# Designing a minibinder for a ParB/Sulfiredoxin domain

How can a small helical protein cover a surface where greasy side chains lie among arginines, an aspartate and asparagines? Burying hydrocarbon usually helps, but polar groups shut away from water need new partners. That is the problem posed by this ParB/Sulfiredoxin domain-containing protein from Rhodospirillales, whose sequence here may be a single domain.

Target: MGIRLEERDLLDVAVEHGLKDYPFWAGAERRITDADIDRALAEERLIAPDDNRDPNTPMSAEEHAARVAWLVRHGDFRRMNLVFRNGRLCDGNHRFAACLYAGIERIRCVFMETDTVQAAAAA

Starting binder, 68 residues: SVEELEEIVEILEYVMENGVEHPGKMEKMVKEYMEYLKKAYKNGEITKEKLEEFIEVLEEVLKALKNQ

The two are predicted to dock like this:
């Protein structure tokens, strides 16, 4: 088990891990845009991170934008972070998008690597 | 350092409070980190008091993840 905590430049960590500008969420019909987030903010369509929804129903692009807009309006950017497991973003896709939208340049990142991935890398 | 280990505990708590994207993966990560902390204690890297503090927080995180 390898664990690292690093404060990283947002765009650098994105390039290193293959993240595009805004994530493309599985089940969404399209990638969100700045305009989608702008509209959600202007219309006050905000979906809190703990808002209960059917986990078997994928969120639409507009719903993802509403979640990002909630984070832009109400999120504490000082506490935001990205959690990577075995080189892939495990948690934080909406936080990543909120940081991109808000122009946040640096973010705390946790990188966790299991023994299987560490052993393969060492070979 | 103890400070970095505590910061990671706080990050996992934050993720739980702010809507977990993959509860099963996060539960697995939290359990793996708890074992990492126990090993750190056995290696003398943190005190028993700090281990107990961290495990208490992470057990609450696990409980909340299972309710999602």
């Amino acid at each position: 088990m390898g664990i690292r905590l690093e404060e990283r430049d947002l765009l650098d960590v994105a390039v290193e891990h293959g993240l595009k500008d805004y994530p493309f969420w599985a089940g969404a019909e399209r990638r969100i845009t700045d305009a989608d987030i702008d509209r959600a903010l202007a219309e006050e369509r905000l979906i809190a991170p703990d808002d209960n929804r059917d986990p078997n129903t994928p969120m639409s692009a507009e719903e993802h934008a509403a979640r990002v807009a909630w984070l832009v309006r109400h999120g504490d950017f000082r506490r935001m972070n990205l959690v990577f497991r075995n080189g892939r973003l495990c948690d934080g896709n909406h936080r990543f998008a909120a940081c991109l939208y808000a122009g946040i340049e640096r973010i705390r990142c946790v990188f966790m690597e299991t023994d299987t991935v560490q052993a393969a890398a060492a070979a | 350092s103890v400070e970095e280990l505590e910061e990671i505990v706080e990050i996992l708590e934050y993720v739980m409070e702010n809507g977990v994207e993959h509860p099963g993966k996060m539960e697995k990560m939290v359990k793996e980190y708890m074992e990492y902390l126990k090993k750190a204690y056995k290696n003398g890297e943190i005190t028993k008091e700090k281990l107990e503090e961290f495990i208490e927080v992470l057990e609450e995180v696990l409980k909340a993840l299972k309710n999602q």

All structures and changes in binding here come from computation, not experiment. Each mutant is compared with the parent, the best design so far, which stays unless a replacement is stated. Mutations always refer to the binder.

## N18Q/E21L

What follows from a longer amide in helix 1 and a leucine in the adjoining loop?

Result: Predicted affinity falls sharply, and the mutant cannot be placed reliably. Binder N18 only grazes target P49, whereas E21 hydrogen-bonds to target G92 and N93. Leucine's side chain cannot do this, a plausible cause, though neither mutation is isolated.

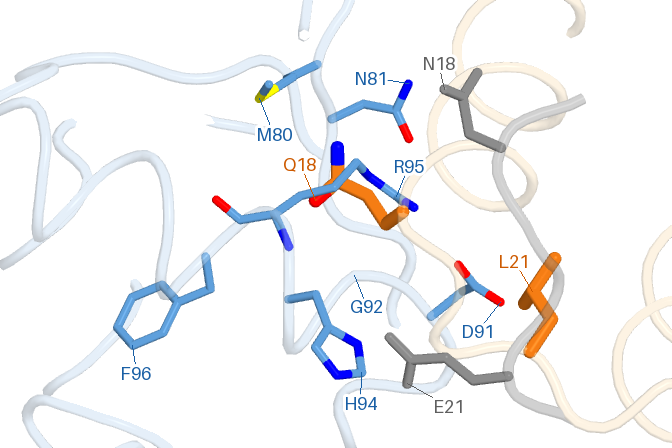
N18Q/E21L near target N81, D91, G92 and R95, with old side chains gray, new ones orange and target residues blue. Each close-up shows one of several predicted models, with close polar atoms joined by dashes; some don't hold up in repeat predictions, and the text doesn't count them.

## E7K

What does reversing a charge in helix 1 do?

Result: The calculation strongly disfavors it and finds no trustworthy pose. Binder E7 rests on target L5 and forms a salt bridge with target R108, which lysine would presumably repel.

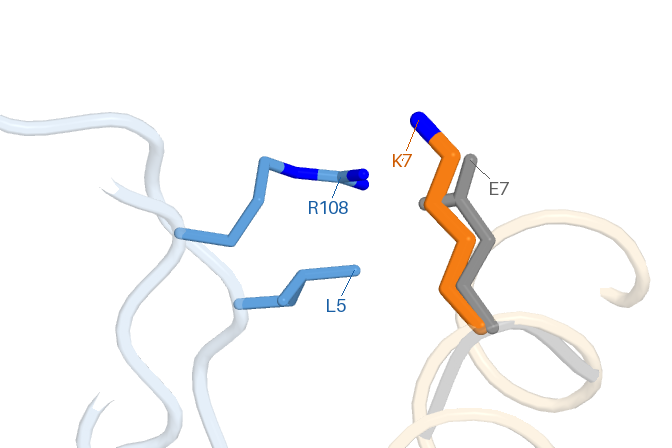
E7K beside target L5 and R108.

## V15I/M29Q

How does a larger residue in helix 1 combine with an amide in helix 2?

Result: The modelled interface deteriorates badly, leaving the placement uncertain. Binder V15 touches target D91, and M29 lies on target V83, R85, C90 and M112. Isoleucine may crowd its site, or glutamine may be too polar for a mostly greasy patch.

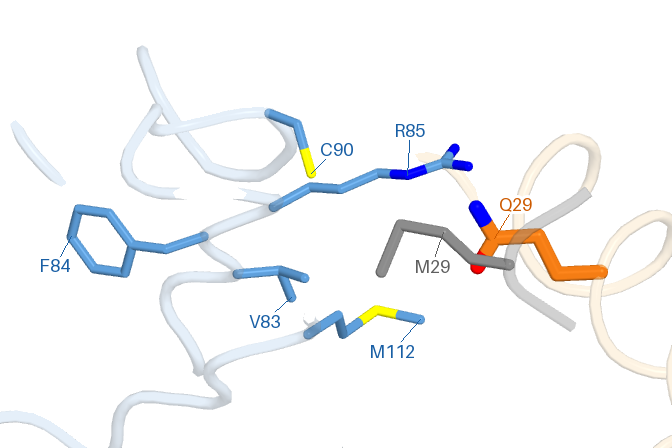
M29Q among target V83, R85, C90 and M112.

## E7I

What if position 7 becomes hydrophobic?

Result: This mutant comes out far behind in the prediction, without a dependable pose. Isoleucine might suit target L5 but cannot pair with target R108. Together with E7K, this suggests that the negative charge matters.

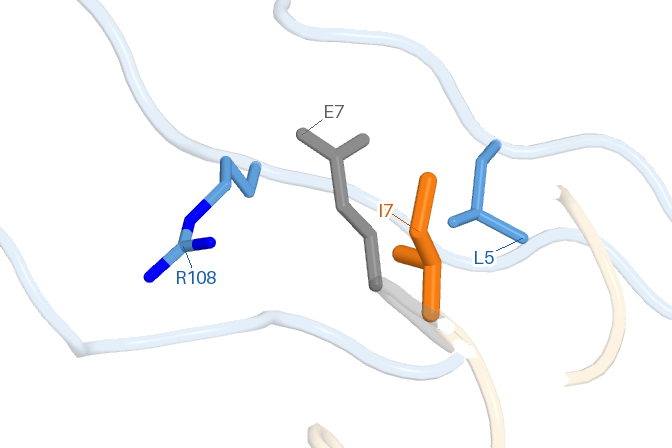
E7I beside target L5 and R108.

## V15M

How does a long, flexible side chain fare at position 15?

Result: It is computed to be very unfavorable, and no clear binding mode emerges. The parent's valine meets target D91, so methionine may bring too much nonpolar bulk to a polar spot.

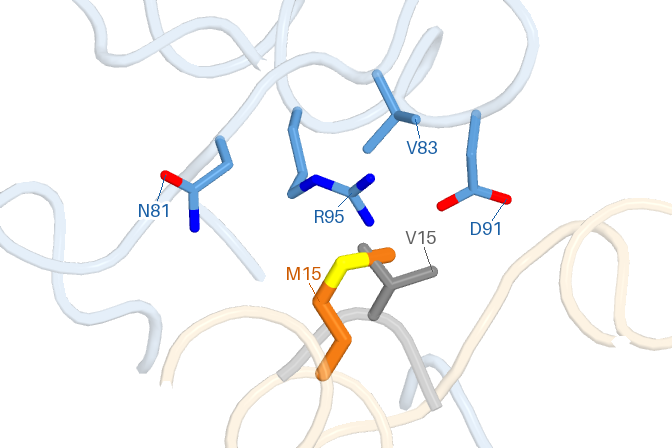
V15M near target N81, V83, D91 and R95.

## E4A

What happens when a glutamate early in helix 1 is trimmed?

Result: Predicted affinity falls steeply, and the pose becomes unreliable. Binder E4 merely brushes target L5, so its contacts do not explain the loss.

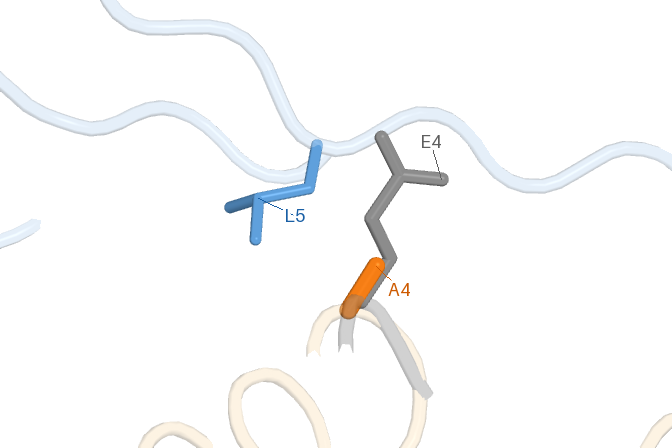
E4A beside target L5.

## E21S/M26R

What do a small hydroxyl in the loop and an arginine in helix 2 bring?

Result: The pair is heavily disfavored by the calculation, which cannot settle on a placement. Serine is probably too short to reproduce binder E21's bonds to target G92 and N93. Arginine could in principle pair with target D91, which binder M26 touches, but its own effect is unknown.

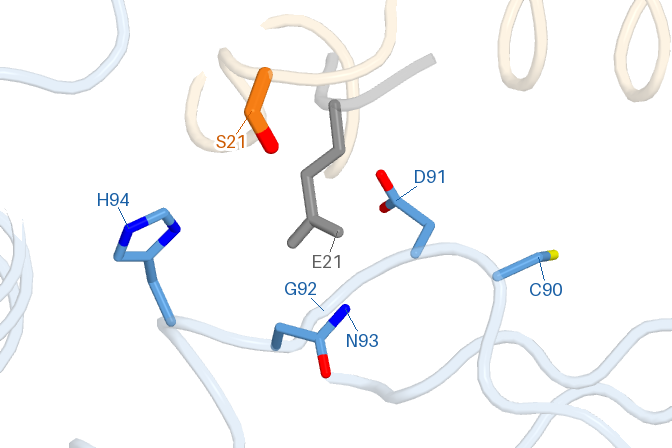
E21S near target D91, G92, N93 and H94.

## I8M/I11V

What comes of reshaping two isoleucines in helix 1?

Result: The modelled interface deteriorates, and the binder shifts. Binder position 8 moves from target L5 to G2 and I3. Position 11 keeps target V110 but trades N81 for I3, R4 and L5. Binder Y14 leaves target R79 and R95, reaching L5 and hydrogen-bonding to R108. The new contacts apparently do not repay the old.

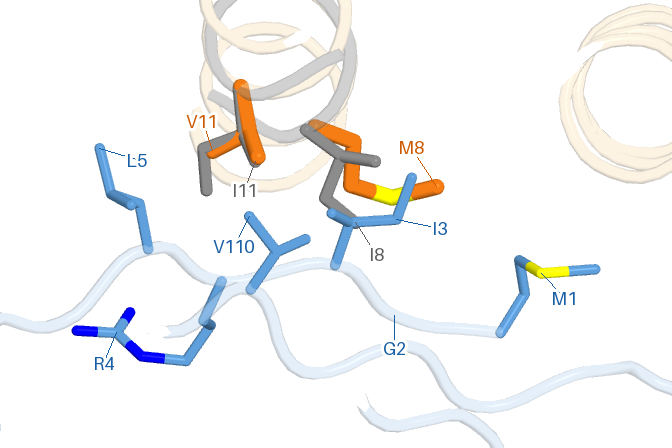
I8M/I11V with target G2, I3, R4, L5 and V110.

## E32Y

How does an aromatic ring serve in place of this helix 2 acid?

Result: The mutant comes out behind in the prediction, with its pose in doubt. Binder E32 touches target M1 and forms a salt bridge with target R85. Losing that charge pair is the likely cost.

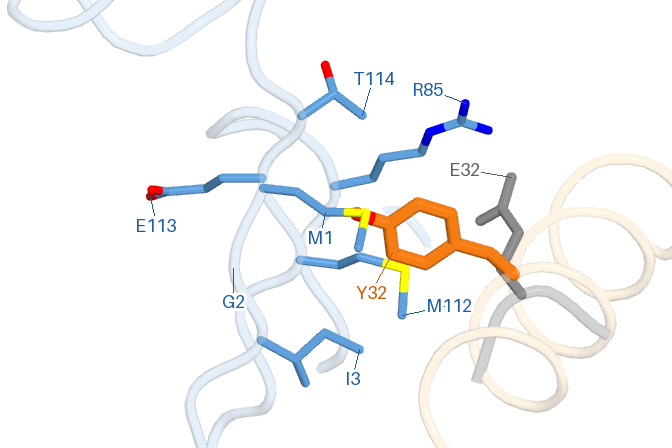
E32Y near target M1, R85 and M112.

## I8N/Y33F

What if helix 1 gains an amide while helix 2 loses a hydroxyl?

Result: Predicted affinity is essentially unchanged, so the parent stays. The pose shifts, taking binder position 8 from target L5 to I3, while F33 keeps target I3 and adds M1. Binder I11 gains target I3, R4 and L5 but loses N81, and binder Y14 leaves target R79. Gains and losses may cancel.

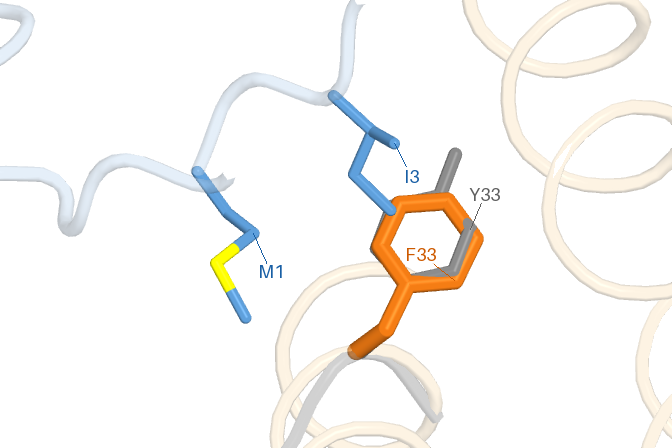
Y33F beside target M1 and I3.

## I11L/G19A

What follows from moving a branch in helix 1 and adding a methyl to the loop?

Result: The combination is computed to be highly unfavorable, with no convincing placement. Binder I11 sits against target N81 and V110, while G19 skims target P49 and D91. Leucine may fit poorly, or alanine may restrict a turn that needs glycine.

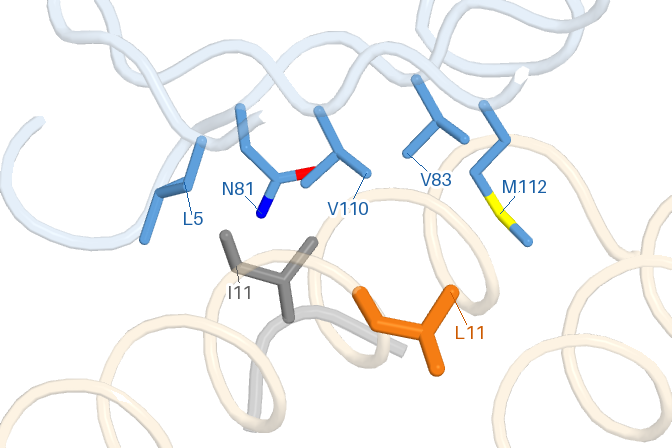
I11L among target L5, N81, V83 and V110.

## E7Y/Y14R

How does helix 1 respond to a new tyrosine and a new arginine?

Result: Predicted affinity falls a long way, and the binder's position is unresolved. Binder position 7 again loses the charge that pairs with target R108. Binder Y14 lies against target R79, M80 and R95, where another arginine could add repulsion.

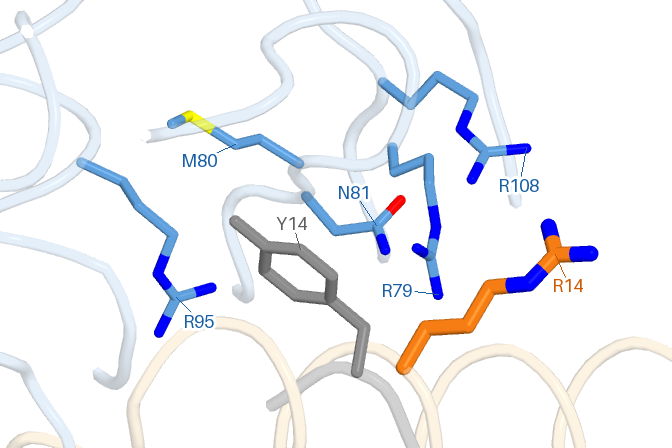
Y14R near target R79, M80 and R95.

## E21I

What does a hydrophobic residue at loop position 21 do on its own?

Result: The calculation disfavors it strongly and yields no credible pose. Although binder E21 sits near the like charge of target D91, its hydrogen bonds to target G92 and N93 seem to outweigh that strain. This would fit the leucine and serine mutants too.

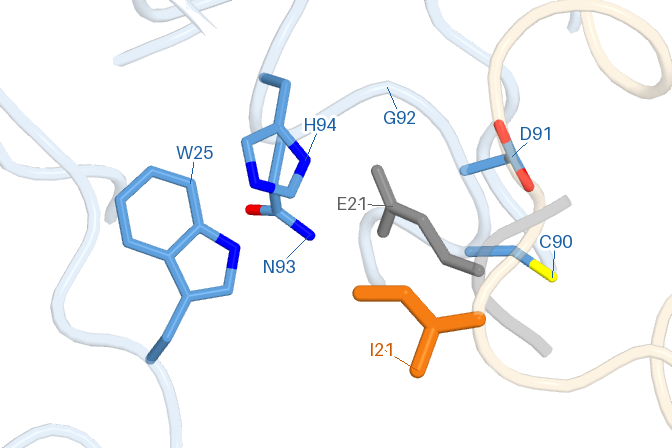
E21I near target W25, D91, G92 and N93.

## N18Q/M29F

How does the longer amide combine with an aromatic ring in helix 2?

Result: The modelled interface improves, and this mutant becomes the parent. Binder Q18 lightly touches target R67, W70 and L71 as well as P49. Binder F29 keeps target V83, C90 and M112 but leaves R85, which binder K28 now contacts. A rigid ring may cover this greasy patch better, though the credit cannot be divided between the mutations.

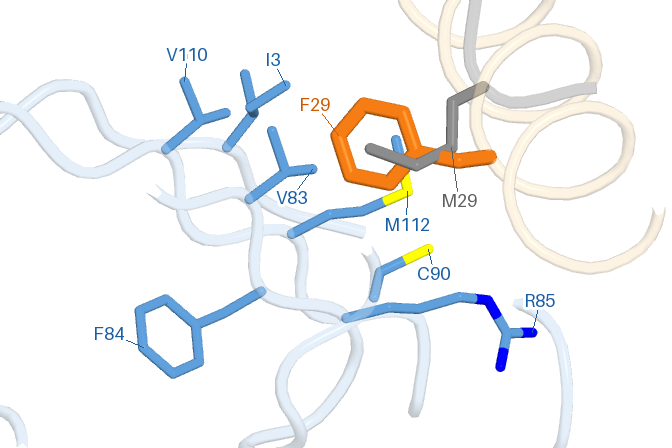
M29F among target V83, R85, C90 and M112.

## V15N

What if position 15 carries a small amide?

Result: It comes out ahead in the prediction and is carried forward. In the parent, binder V15 only grazes target N81, V83, D91 and R95, whereas N15 hydrogen-bonds to N81. Elsewhere, binder E4 gains a hydrogen bond to the backbone of target L5, and binder V20 meets target D91. The site seems to prefer a compact polar group to the added hydrocarbon of isoleucine or methionine.

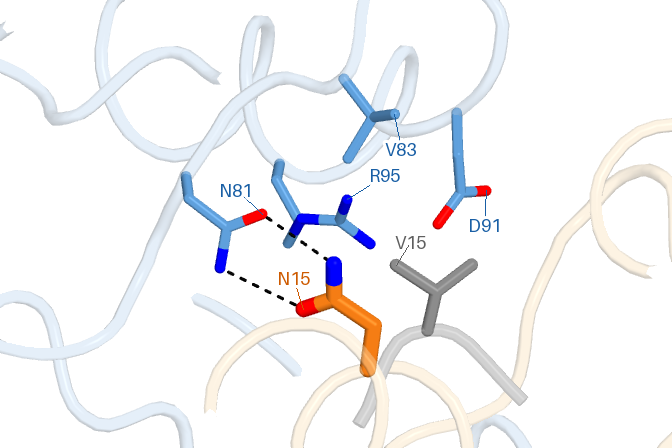
V15N near target N81, V83, D91 and R95.

## Y33W

How does a larger ring fare in helix 2?

Result: The modelled interface deteriorates severely, and no reliable pose remains. Binder Y33 leans on target I3. Since phenylalanine is tolerated here alongside I8N, tryptophan may simply be too bulky.

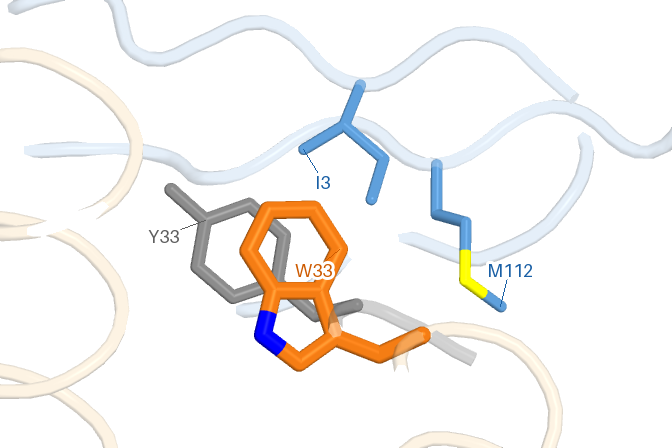
Y33W near target I3 and M112.

## E4V

What does a branched hydrophobic residue do at position 4?

Result: Predicted affinity rises, and the mutation is kept. Binder V4 gives up glutamate's hydrogen bond to the backbone of target L5 and only brushes that residue, while binder F29 loses touch with target V110. The contacts explain neither this gain nor the contrast with E4A, which has a different parent.

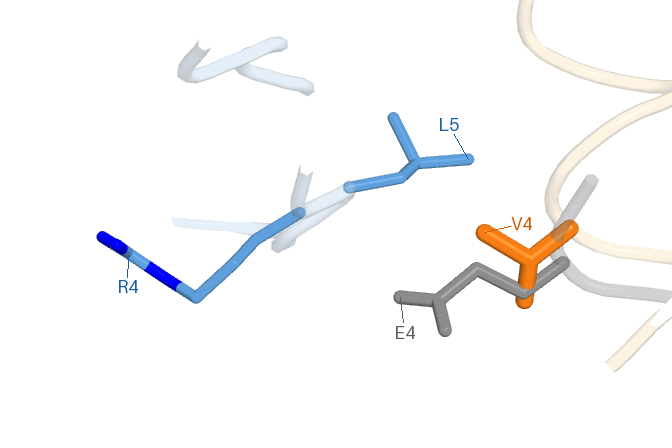
E4V beside target R4 and L5.

## The final design

The best design carries E4V/V15N/N18Q/M29F. It comes out far ahead of the start in the prediction, with a confidently modelled interface.

Final binder: SVEVLEEIVEILEYNMEQGVEHPGKMEKFVKEYMEYLKKAYKNGEITKEKLEEFIEVLEEVLKALKNQ

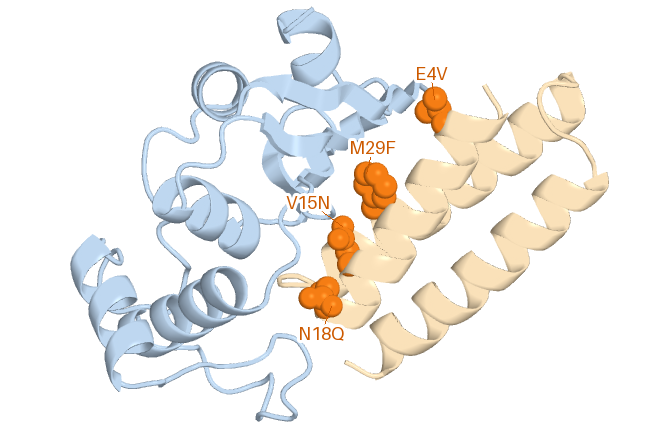
The final complex, with the target pale blue, the binder pale orange and side chains that differ from the start as orange spheres.

## What this target wants from a binder

The predictions favor a hydrophobic center on the target's strands. Binder I8 and I11 cover target L5 and V110, M26 and F29 cover target V83 and C90, and Y33 and Y36 lie on target I3.

Around that center, they favor matched polar partners: binder E7 for target R108, E32 for target R85, N15 for target N81, and E21 for target W25 and N93. Binder Y14 rests against target R79. V4 and Q18 belong to the favored design, but their light contacts offer no general rule.

The calculations argue against removing the acids at binder positions 7, 21 and 32, adding nonpolar bulk at 15, or placing tryptophan at 33. Even conservative swaps at 11 call for caution, though these appear only in double mutants.